# Tuning a minibinder against a pyridoxamine 5'-phosphate oxidase-like protein

The target is an Acidimicrobiia protein containing a putative pyridoxamine 5'-phosphate oxidase domain. The site is a largely hydrophobic face of beta strands, bordered by loops and a helix.

Target sequence: MSIPVDPSQLETQLKQFGYSAFLLTVRDDETSHVAHMTFRFENDSIYCPISKSAARNIAKRSKVVVLWPPYETDGYSMIVDAECVTEGEELKVTPKSGVLHRPAAPETPNELDCGSDCAPLGA

Starting minibinder, 76 residues: DEDEEERELFRLLKGAIQALAAKGLSFDEVKSLAADVTAAFRNGNYTAKFDPEKNEYSISTPSGTIRFPAAFLDDD

A model of the two together, with the target as the first chain:
Amino acid sequence: MSIPVDPSQLETQLKQFGYSAFLLTVRDDETSHVAHMTFRFENDSIYCPISKSAARNIAKRSKVVVLWPPYETDGYSMIVDAECVTEGEELKVTPKSGVLHRPAAPETPNELDCGSDCAPLGA
Amino acid sequence: DEDEEERELFRLLKGAIQALAAKGLSFDEVKSLAADVTAAFRNGNYTAKFDPEKNEYSISTPSGTIRFPAAFLDDD
Repeated sequence: MSIPVDPSQLETQLKQFGYSAFLLTVRDDETSHVAHMTFRFENDSIYCPISKSAARNIAKRSKVVVLWPPYETDGYSMIVDAECVTEGEELKVTPKSGVLHRPAAPETPNELDCGSDCAPLGA
Repeated sequence: DEDEEERELFRLLKGAIQALAAKGLSFDEVKSLAADVTAAFRNGNYTAKFDPEKNEYSISTPSGTIRFPAAFLDDD
């Protein structure tokens, strides 16, 4: 189940989710990288300290994802698609779209390889 | 105490997400699976074990088991 989060709503959501989250970037070999970062909010963007791996990755592939785990049992994760650039000694992460996400219960239990829309009809 | 539990949760999540990322999945696939794994962890639907001989974590969820070397918990 996914509920849209407009970028203008991010500050309000951060009051619940906190400022620690996972930054997902894409390496030169097209594999993904994850870093656990602490962010600060300013002017509808979030900022974290520069990371050598993240800075290298975003130089070629600026699309990133920031992922917050749920802050309560049976709660939603927050997933933000963003653009990321280096700005001084920080990474500036500008939200483009976001969702609150909780995995749907499939009609038939299945493996981890299914997401919230993974129950193809006629399976 | 609660802060320490939260840090351990985030450490294990980082390792599990990195293991998914290492499987050669697309970025969109990693995003989707990481969101599901993160939800399962917060709900307590996992068991984590550490093998000191292999220096490896093993995390079991209802959807399966994720194994990763402890080095996946280090920052770059």

The binder's first helix lies over target Phe22 and Val34, while its second runs from target Val26 past Ile79 to Pro103. Every statement about binding here comes from a prediction, with structures and outcomes alike computed rather than measured.

Each step makes substitutions in the baseline, meaning the best design so far. Residues belong to the binder unless identified as the target's.

## 1. Lysine 31 to glutamine

Lys31, in the second helix, rests against target Val65 and Ile79 and forms a salt bridge with target Asp81. The predicted outcome of glutamine here is a large loss of binding. The variant cannot be placed reliably, but losing the charge pair is a likely cause. The baseline stays.

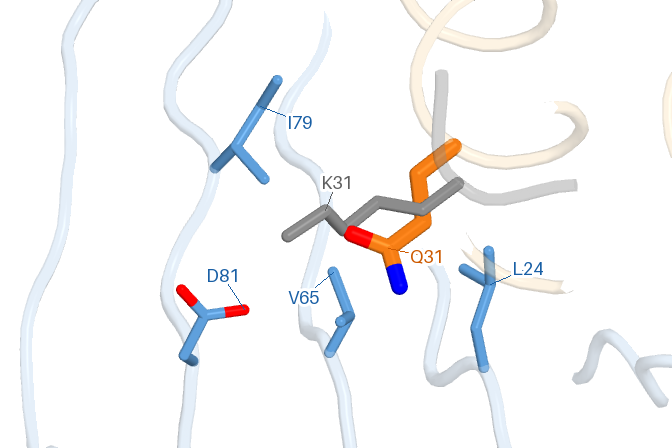
Lysine 31 (gray) to glutamine (orange), with target Leu24, Val65, Ile79 and Asp81 in blue. Dashes in these pictures mark polar contacts in a single prediction; only those that persist from model to model count as bonds in the text.

## 2. Lysine 14 to leucine, arginine 42 to tyrosine

Lys14, in the first helix, touches target Phe22 and Val34; Arg42, in the second, hydrogen-bonds to the backbone of target Pro70. These substitutions yield a binder predicted to be about equivalent to the baseline, and neither is kept.

Leu14 adds target Ala35 and Tyr42 lies against target Pro69 and Pro70, but the binder shifts and loses hydrogen bonds from positions 18, 42 and 76. Added packing may offset the polar losses.

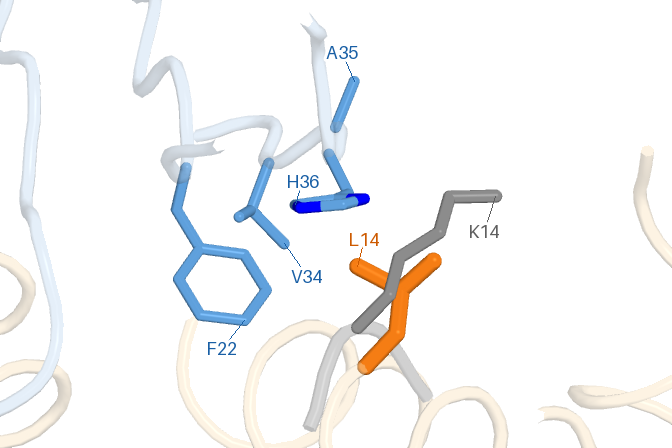
Lysine 14 to leucine, with target Phe22, Val34, Ala35 and His36.

## 3. Serine 32 to leucine, alanine 35 to lysine

Both sit in the second helix, where Ser32 has no steady partner and Ala35 meets target Ile79. The variant is a far worse binder in the prediction and is dropped. No dependable complex emerges. Lysine may be too long and charged for alanine's space, though neither substitution is tested alone.

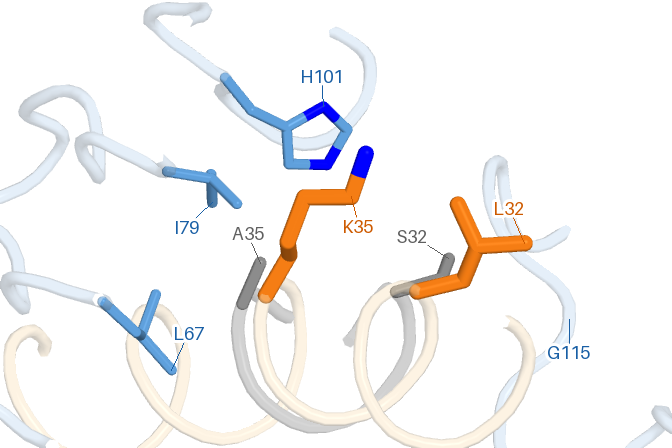
Alanine 35 to lysine and serine 32 to leucine, with target Leu67, Ile79 and His101.

## 4. Phenylalanine 27 to tyrosine, arginine 42 to histidine

Phe27, early in the second helix, covers target Leu24, Thr25, Val26, Val64 and Val65, while Arg42 holds target Pro70. According to the prediction, this pair makes the binder far worse at holding the target, so it is discarded. The binder's placement is uncertain. A hydroxyl in a greasy patch, histidine's shorter reach, or both could be responsible.

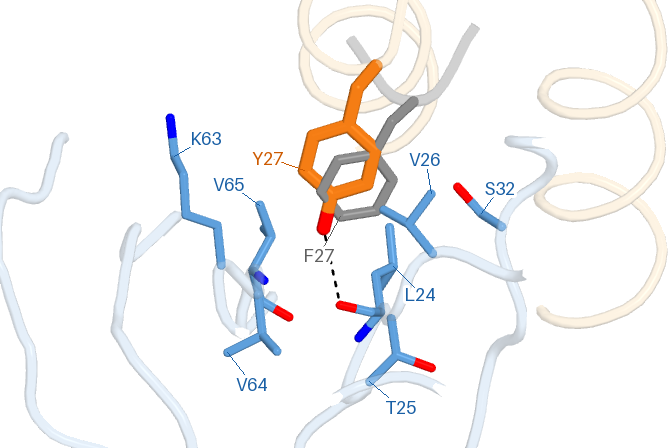
Phenylalanine 27 to tyrosine, with target Leu24, Val26, Val64 and Val65.

## 5. Asparagine 45 to arginine

Asn45 lies in a loop and makes no lasting target contact. With arginine there, predicted binding is enhanced, and this becomes the baseline. The binder shifts, yet Arg45 has no steady partner either, so its contacts do not explain the gain.

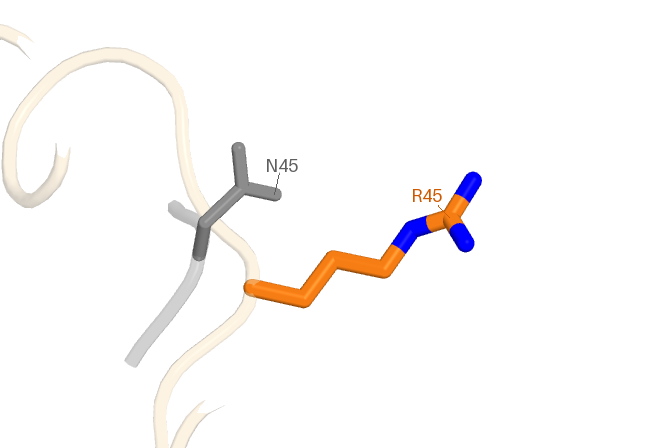
Asparagine 45 to arginine, with no target residue near enough to draw.

## 6. Phenylalanine 27 to leucine

Phe27 still occupies the patch around target Leu24 and Val65. The computed outcome of leucine is essentially no change, and phenylalanine stays. Leu27 keeps the same partners except target Thr25, suggesting that this patch needs a hydrophobic group but not necessarily a ring.

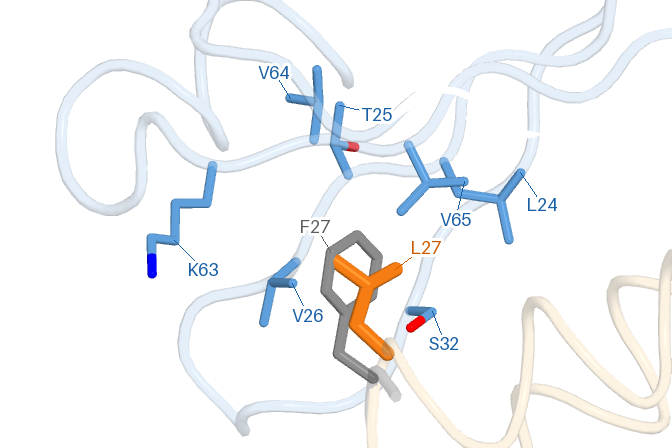
Phenylalanine 27 to leucine, with target Leu24, Thr25, Val26 and Val65.

## 7. Threonine 38 to phenylalanine, isoleucine 66 to valine

Thr38, in the second helix, touches target Leu67 and Pro69 and hydrogen-bonds to target Ser77. Ile66, in a strand, has no regular contact. The pair yields a looser binder in the model and is not kept.

Phe38 additionally reaches target Phe22, Trp68 and Pro70, and Val66 meets target Leu121. However, the hydrogen bond disappears, Ala35 leaves target Ile79 and Asp36 leaves target Pro103. The ring may push the helix out of position.

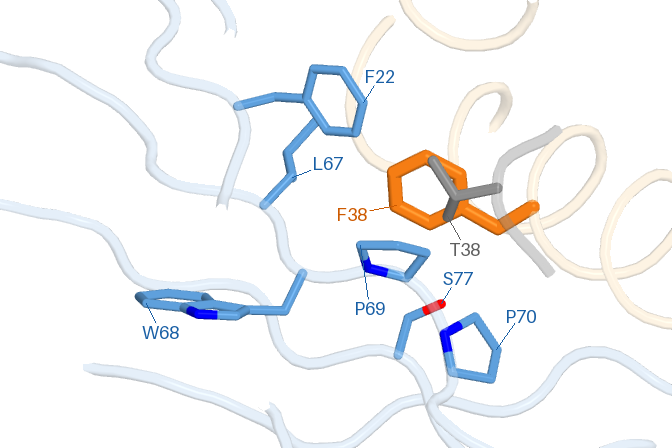
Threonine 38 to phenylalanine, with target Phe22, Leu67, Pro69 and Ser77.

## 8. Phenylalanine 27 to asparagine, alanine 34 to leucine

Phe27 fills its hydrophobic patch, while Ala34, two turns along, grazes target Leu67. This variant is predicted to bind far worse than the baseline and is dropped. Asn27 makes no steady contact, and Leu34 only brushes target Leu24 and Leu67. Vacating the patch is the likelier cause, though leucine may contribute.

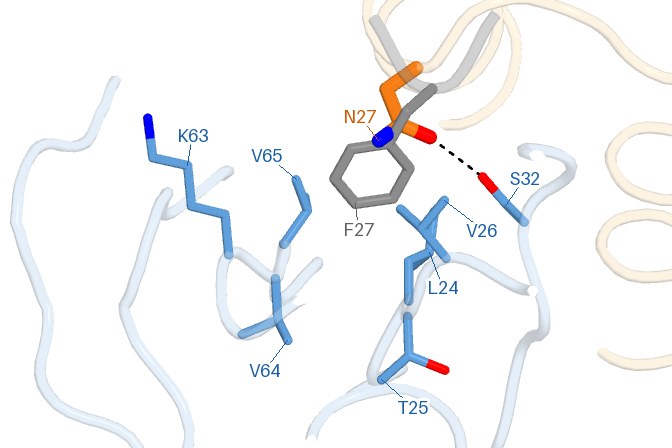
Phenylalanine 27 to asparagine, with target Leu24, Val26, Val64 and Val65.

## 9. Phenylalanine 27 to leucine, serine 32 to tyrosine, threonine 38 to alanine

Phe27 sits in the same patch, Ser32 is unengaged, and Thr38 contacts target Leu67, Pro69 and Ser77. According to the prediction, the trio makes the binder far better at holding the target. All three enter the baseline.

Leu27 keeps the patch covered, Tyr32 lies against target Ile79 and His101, and Ala38 touches only target Pro69. As the binder shifts, Gln18 gains a hydrogen bond to the backbone of target Ser32, and Asp28 pairs with target Lys63 while approaching the like-charged target Asp81. Leu27 alone is neutral in step 6, so tyrosine's packing or the room freed by alanine may matter more, but neither is isolated.

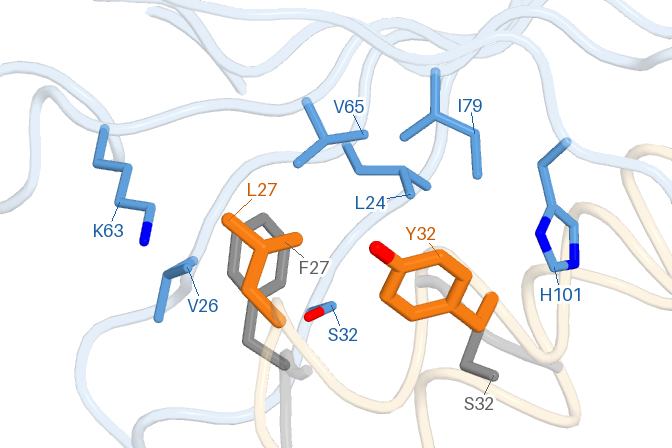
Phenylalanine 27 to leucine and serine 32 to tyrosine, with target Leu24, Val26, Ile79 and His101.

## 10. Tyrosine 32 to serine, alanine 39 to serine, arginine 45 to asparagine

Tyr32 touches target Ile79 and His101, Ala39 in the second helix meets target Pro103, and Arg45 now forms a salt bridge with target Asp74. With these substitutions, binding is expected to be maintained, and the baseline stands.

Ser39 keeps its neighbor, while Ser32 and Asn45 disengage. Unless Ser39 compensates, the tyrosine and arginine contacts seem dispensable here, which indirectly points toward Ala38 in step 9.

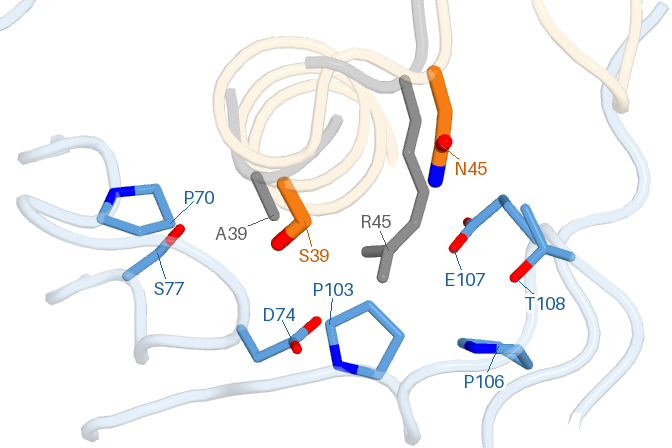
Alanine 39 to serine and arginine 45 to asparagine, with target Pro70, Asp74 and Pro103.

## 11. Leucine 13 to tryptophan, lysine 14 to glutamate, alanine 39 to leucine

In the first helix, Leu13 touches target Phe22 and Pro69, and Lys14 touches target Phe22. Ala39 faces target Pro103. The modelled outcome is a large loss of binding, and nothing is kept.

Trp13 retains both partners, Glu14 makes only glancing contacts, and Leu39 extends to target Pro70 and Asp74. Extra bulk may explain the accompanying shift of the binder, but its effect cannot be separated from the charge reversal.

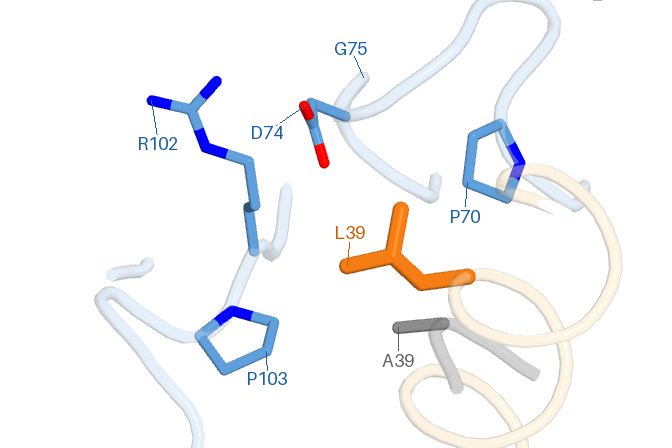
Alanine 39 to leucine, with target Pro70, Asp74 and Pro103.

## 12. Glutamate 2 to leucine, alanine 39 to threonine

Glu2, in the N-terminal loop, has no steady partner, and Ala39 rests on target Pro103. These substitutions yield a tighter predicted binder, and both are carried forward. Leu2 reaches target Ser20, Thr39 keeps target Pro103, and Asn43 gains a hydrogen bond to the side chain of target Asp74. Threonine may seat this end of the helix better.

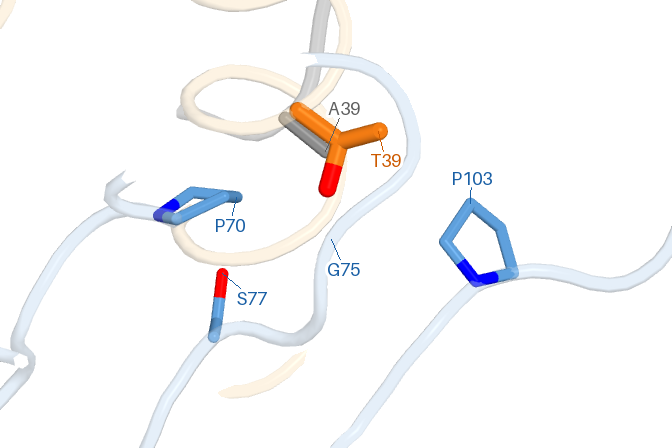
Alanine 39 to threonine, with target Pro70, Gly75, Ser77 and Pro103.

## 13. Lysine 14 to leucine

Lys14 lies against target Phe22. The leucine variant is computed to bind worse than the baseline, so lysine stays. Leu14 adds target Val34 and Ala35, but the binder moves: Leu2 and Phe10 leave target Ser20, and Gln18 loses its bond to target Ser32. As in step 2, local packing seems to cost contacts elsewhere, this time with a net loss.

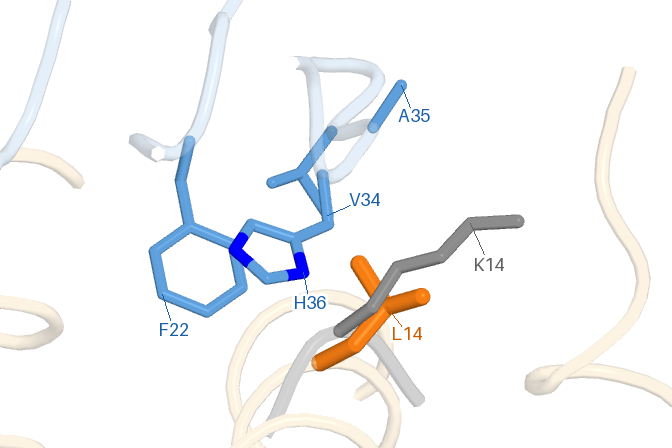
Lysine 14 to leucine, with target Phe22, Val34, Ala35 and His36.

## 14. Serine 26 to lysine, aspartate 28 to glutamate

Ser26, in the loop before the second helix, is unengaged. Asp28 pairs with target Lys63 near target Asp81. According to the prediction, the substitutions make the binder no better or worse, and neither is adopted. Lys26 forms a salt bridge with target Glu30, while Glu28 loses its bridge and stays near the like charge. The exchange plausibly cancels out.

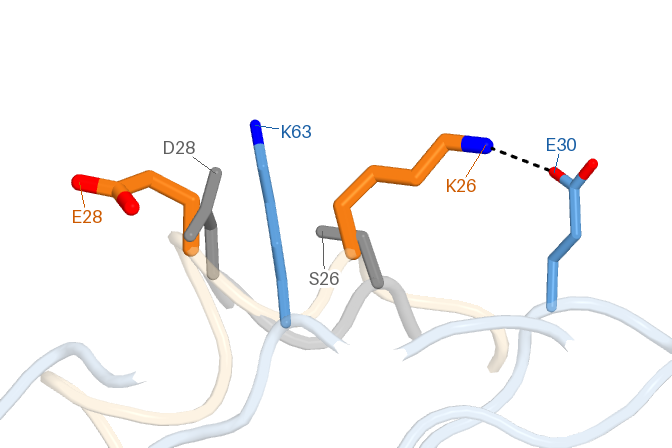
Aspartate 28 to glutamate and serine 26 to lysine, with target Glu30 and Lys63.

## 15. Threonine 39 to alanine

Thr39 contacts target Pro103. With alanine restored, predicted binding is reduced, so threonine stays. Ala39 still touches that proline, but Arg42 loses target Tyr71 and Asn43 loses its bond to the side chain of target Asp74. This isolates a contribution from Thr39, which probably works by positioning its neighbors.

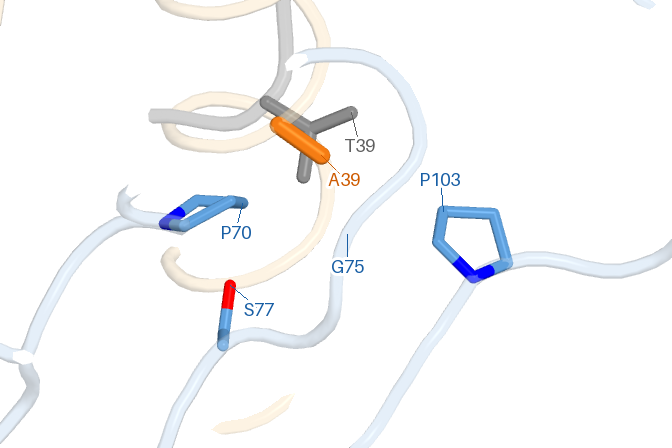
Threonine 39 to alanine, with target Pro70, Gly75, Ser77 and Pro103.

## 16. Aspartate 3 to serine, phenylalanine 10 to arginine, leucine 13 to glutamine

Asp3 is an unengaged loop residue. Phe10, in the first helix, touches target Ser20, Phe22, His36 and Pro69, and Leu13 shares target Phe22 and Pro69. The predicted outcome is no real change, and the baseline is retained.

Ser3 stays free, Gln13 keeps only target Phe22, and Arg10 preserves most of the packing while hydrogen-bonding to target His36 and the backbone of target Ser20. Those bonds may balance contacts lost by Gln13, Arg42 and Asp76.

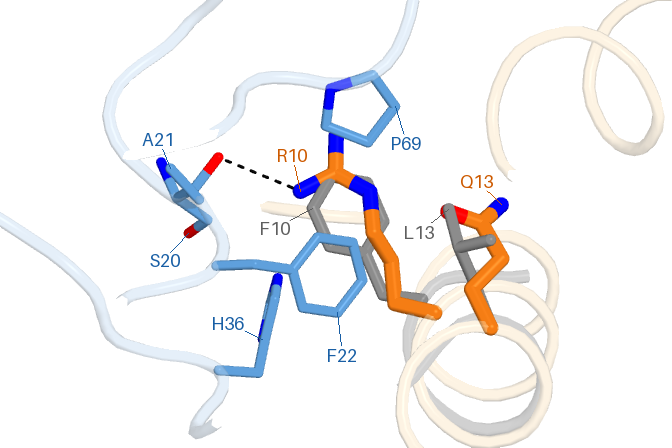
Phenylalanine 10 to arginine and leucine 13 to glutamine, with target Ser20, Phe22, His36 and Pro69.

## 17. Aspartate 76 to methionine

The C-terminal Asp76 hydrogen-bonds to target His33, Ser51 and Ser53. Methionine yields a looser binder in the model and is dropped. Met76 finds no steady contact, and Leu2 and Phe10 lose target Ser20. A nonpolar side chain presumably cannot replace a carboxylate among these hydrogen-bond donors.

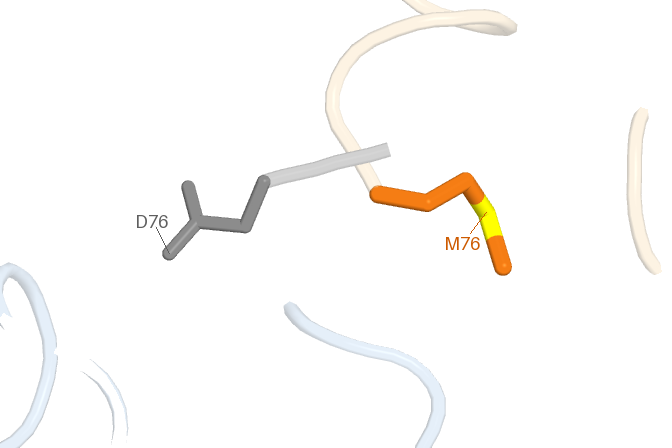
Aspartate 76 to methionine, with the old binder overlaid on the new placement and no target residue near enough to draw.

## 18. Phenylalanine 10 to arginine, leucine 13 to glutamine, aspartate 76 to glutamine

Phe10 and Leu13 cover target Phe22 and Pro69, while Asp76 holds the polar cluster around target Ser53. The variant is predicted to bind far worse than the baseline and is discarded.

Arg10 touches only target His36, Gln13 only target Phe22, and Gln76 nothing steadily. The first two substitutions are tolerated alongside Ser3 in step 16, so losing the aspartate is the leading suspect, perhaps compounded by thinner packing under the first helix.

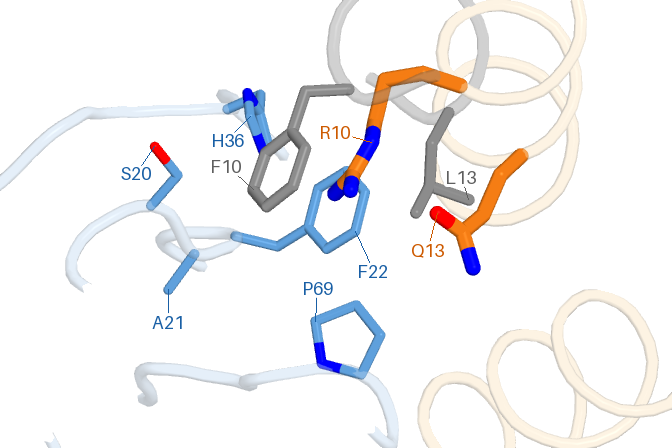
Phenylalanine 10 to arginine and leucine 13 to glutamine, with target Ser20, Phe22, His36 and Pro69.

## What this target wants

The best design is the baseline from step 12, carrying Leu2, Leu27, Tyr32, Ala38, Thr39 and Arg45. It is predicted to bind far better than the start, with a confidently modelled interface.

Final sequence: DLDEEERELFRLLKGAIQALAAKGLSLDEVKYLAADVATAFRNGRYTAKFDPEKNEYSISTPSGTIRFPAAFLDDD

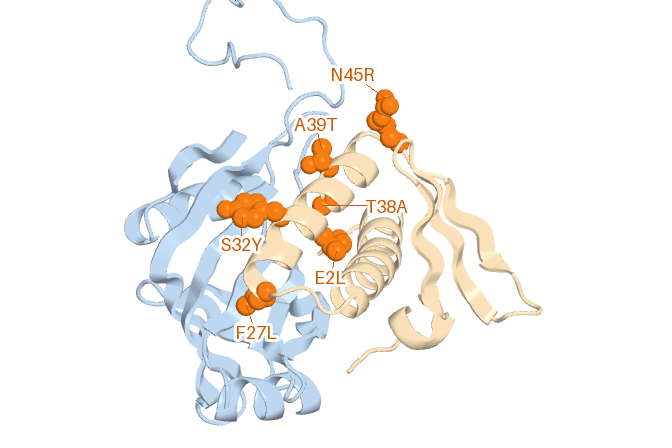
The final complex, with the target pale blue, the binder pale orange and the side chains that differ from the start as orange spheres.

Along the second helix, the predictions favor leucine or phenylalanine at 27 for the hydrophobic patch, and lysine at 31 beside target Asp81. They favor compact residues further on: alanine at 35 and 38, and threonine at 39. Asp36, Arg42 and Asn43 supply hydrogen bonds at the rim, while Tyr32 and Arg45 appear more negotiable.

On the first helix, the favored design covers target Phe22 with Phe10, Leu13, Lys14 and Ile17, and uses Gln18 to bind the target backbone. Polar residues at 10 and 13 are tolerated in a variant that retains Asp76, and aspartate is the preferred terminal residue for target His33, Ser51 and Ser53.

The predictions argue against removing the charge at 31 or 76 and against leucine at 14. Less directly, because the substitutions come in groups, they also disfavor polar groups at 27 and bulky residues at 34, 35, 38 or 39. A larger side chain can touch more of this target and still lower predicted binding, so judge each substitution by what happens across the whole interface.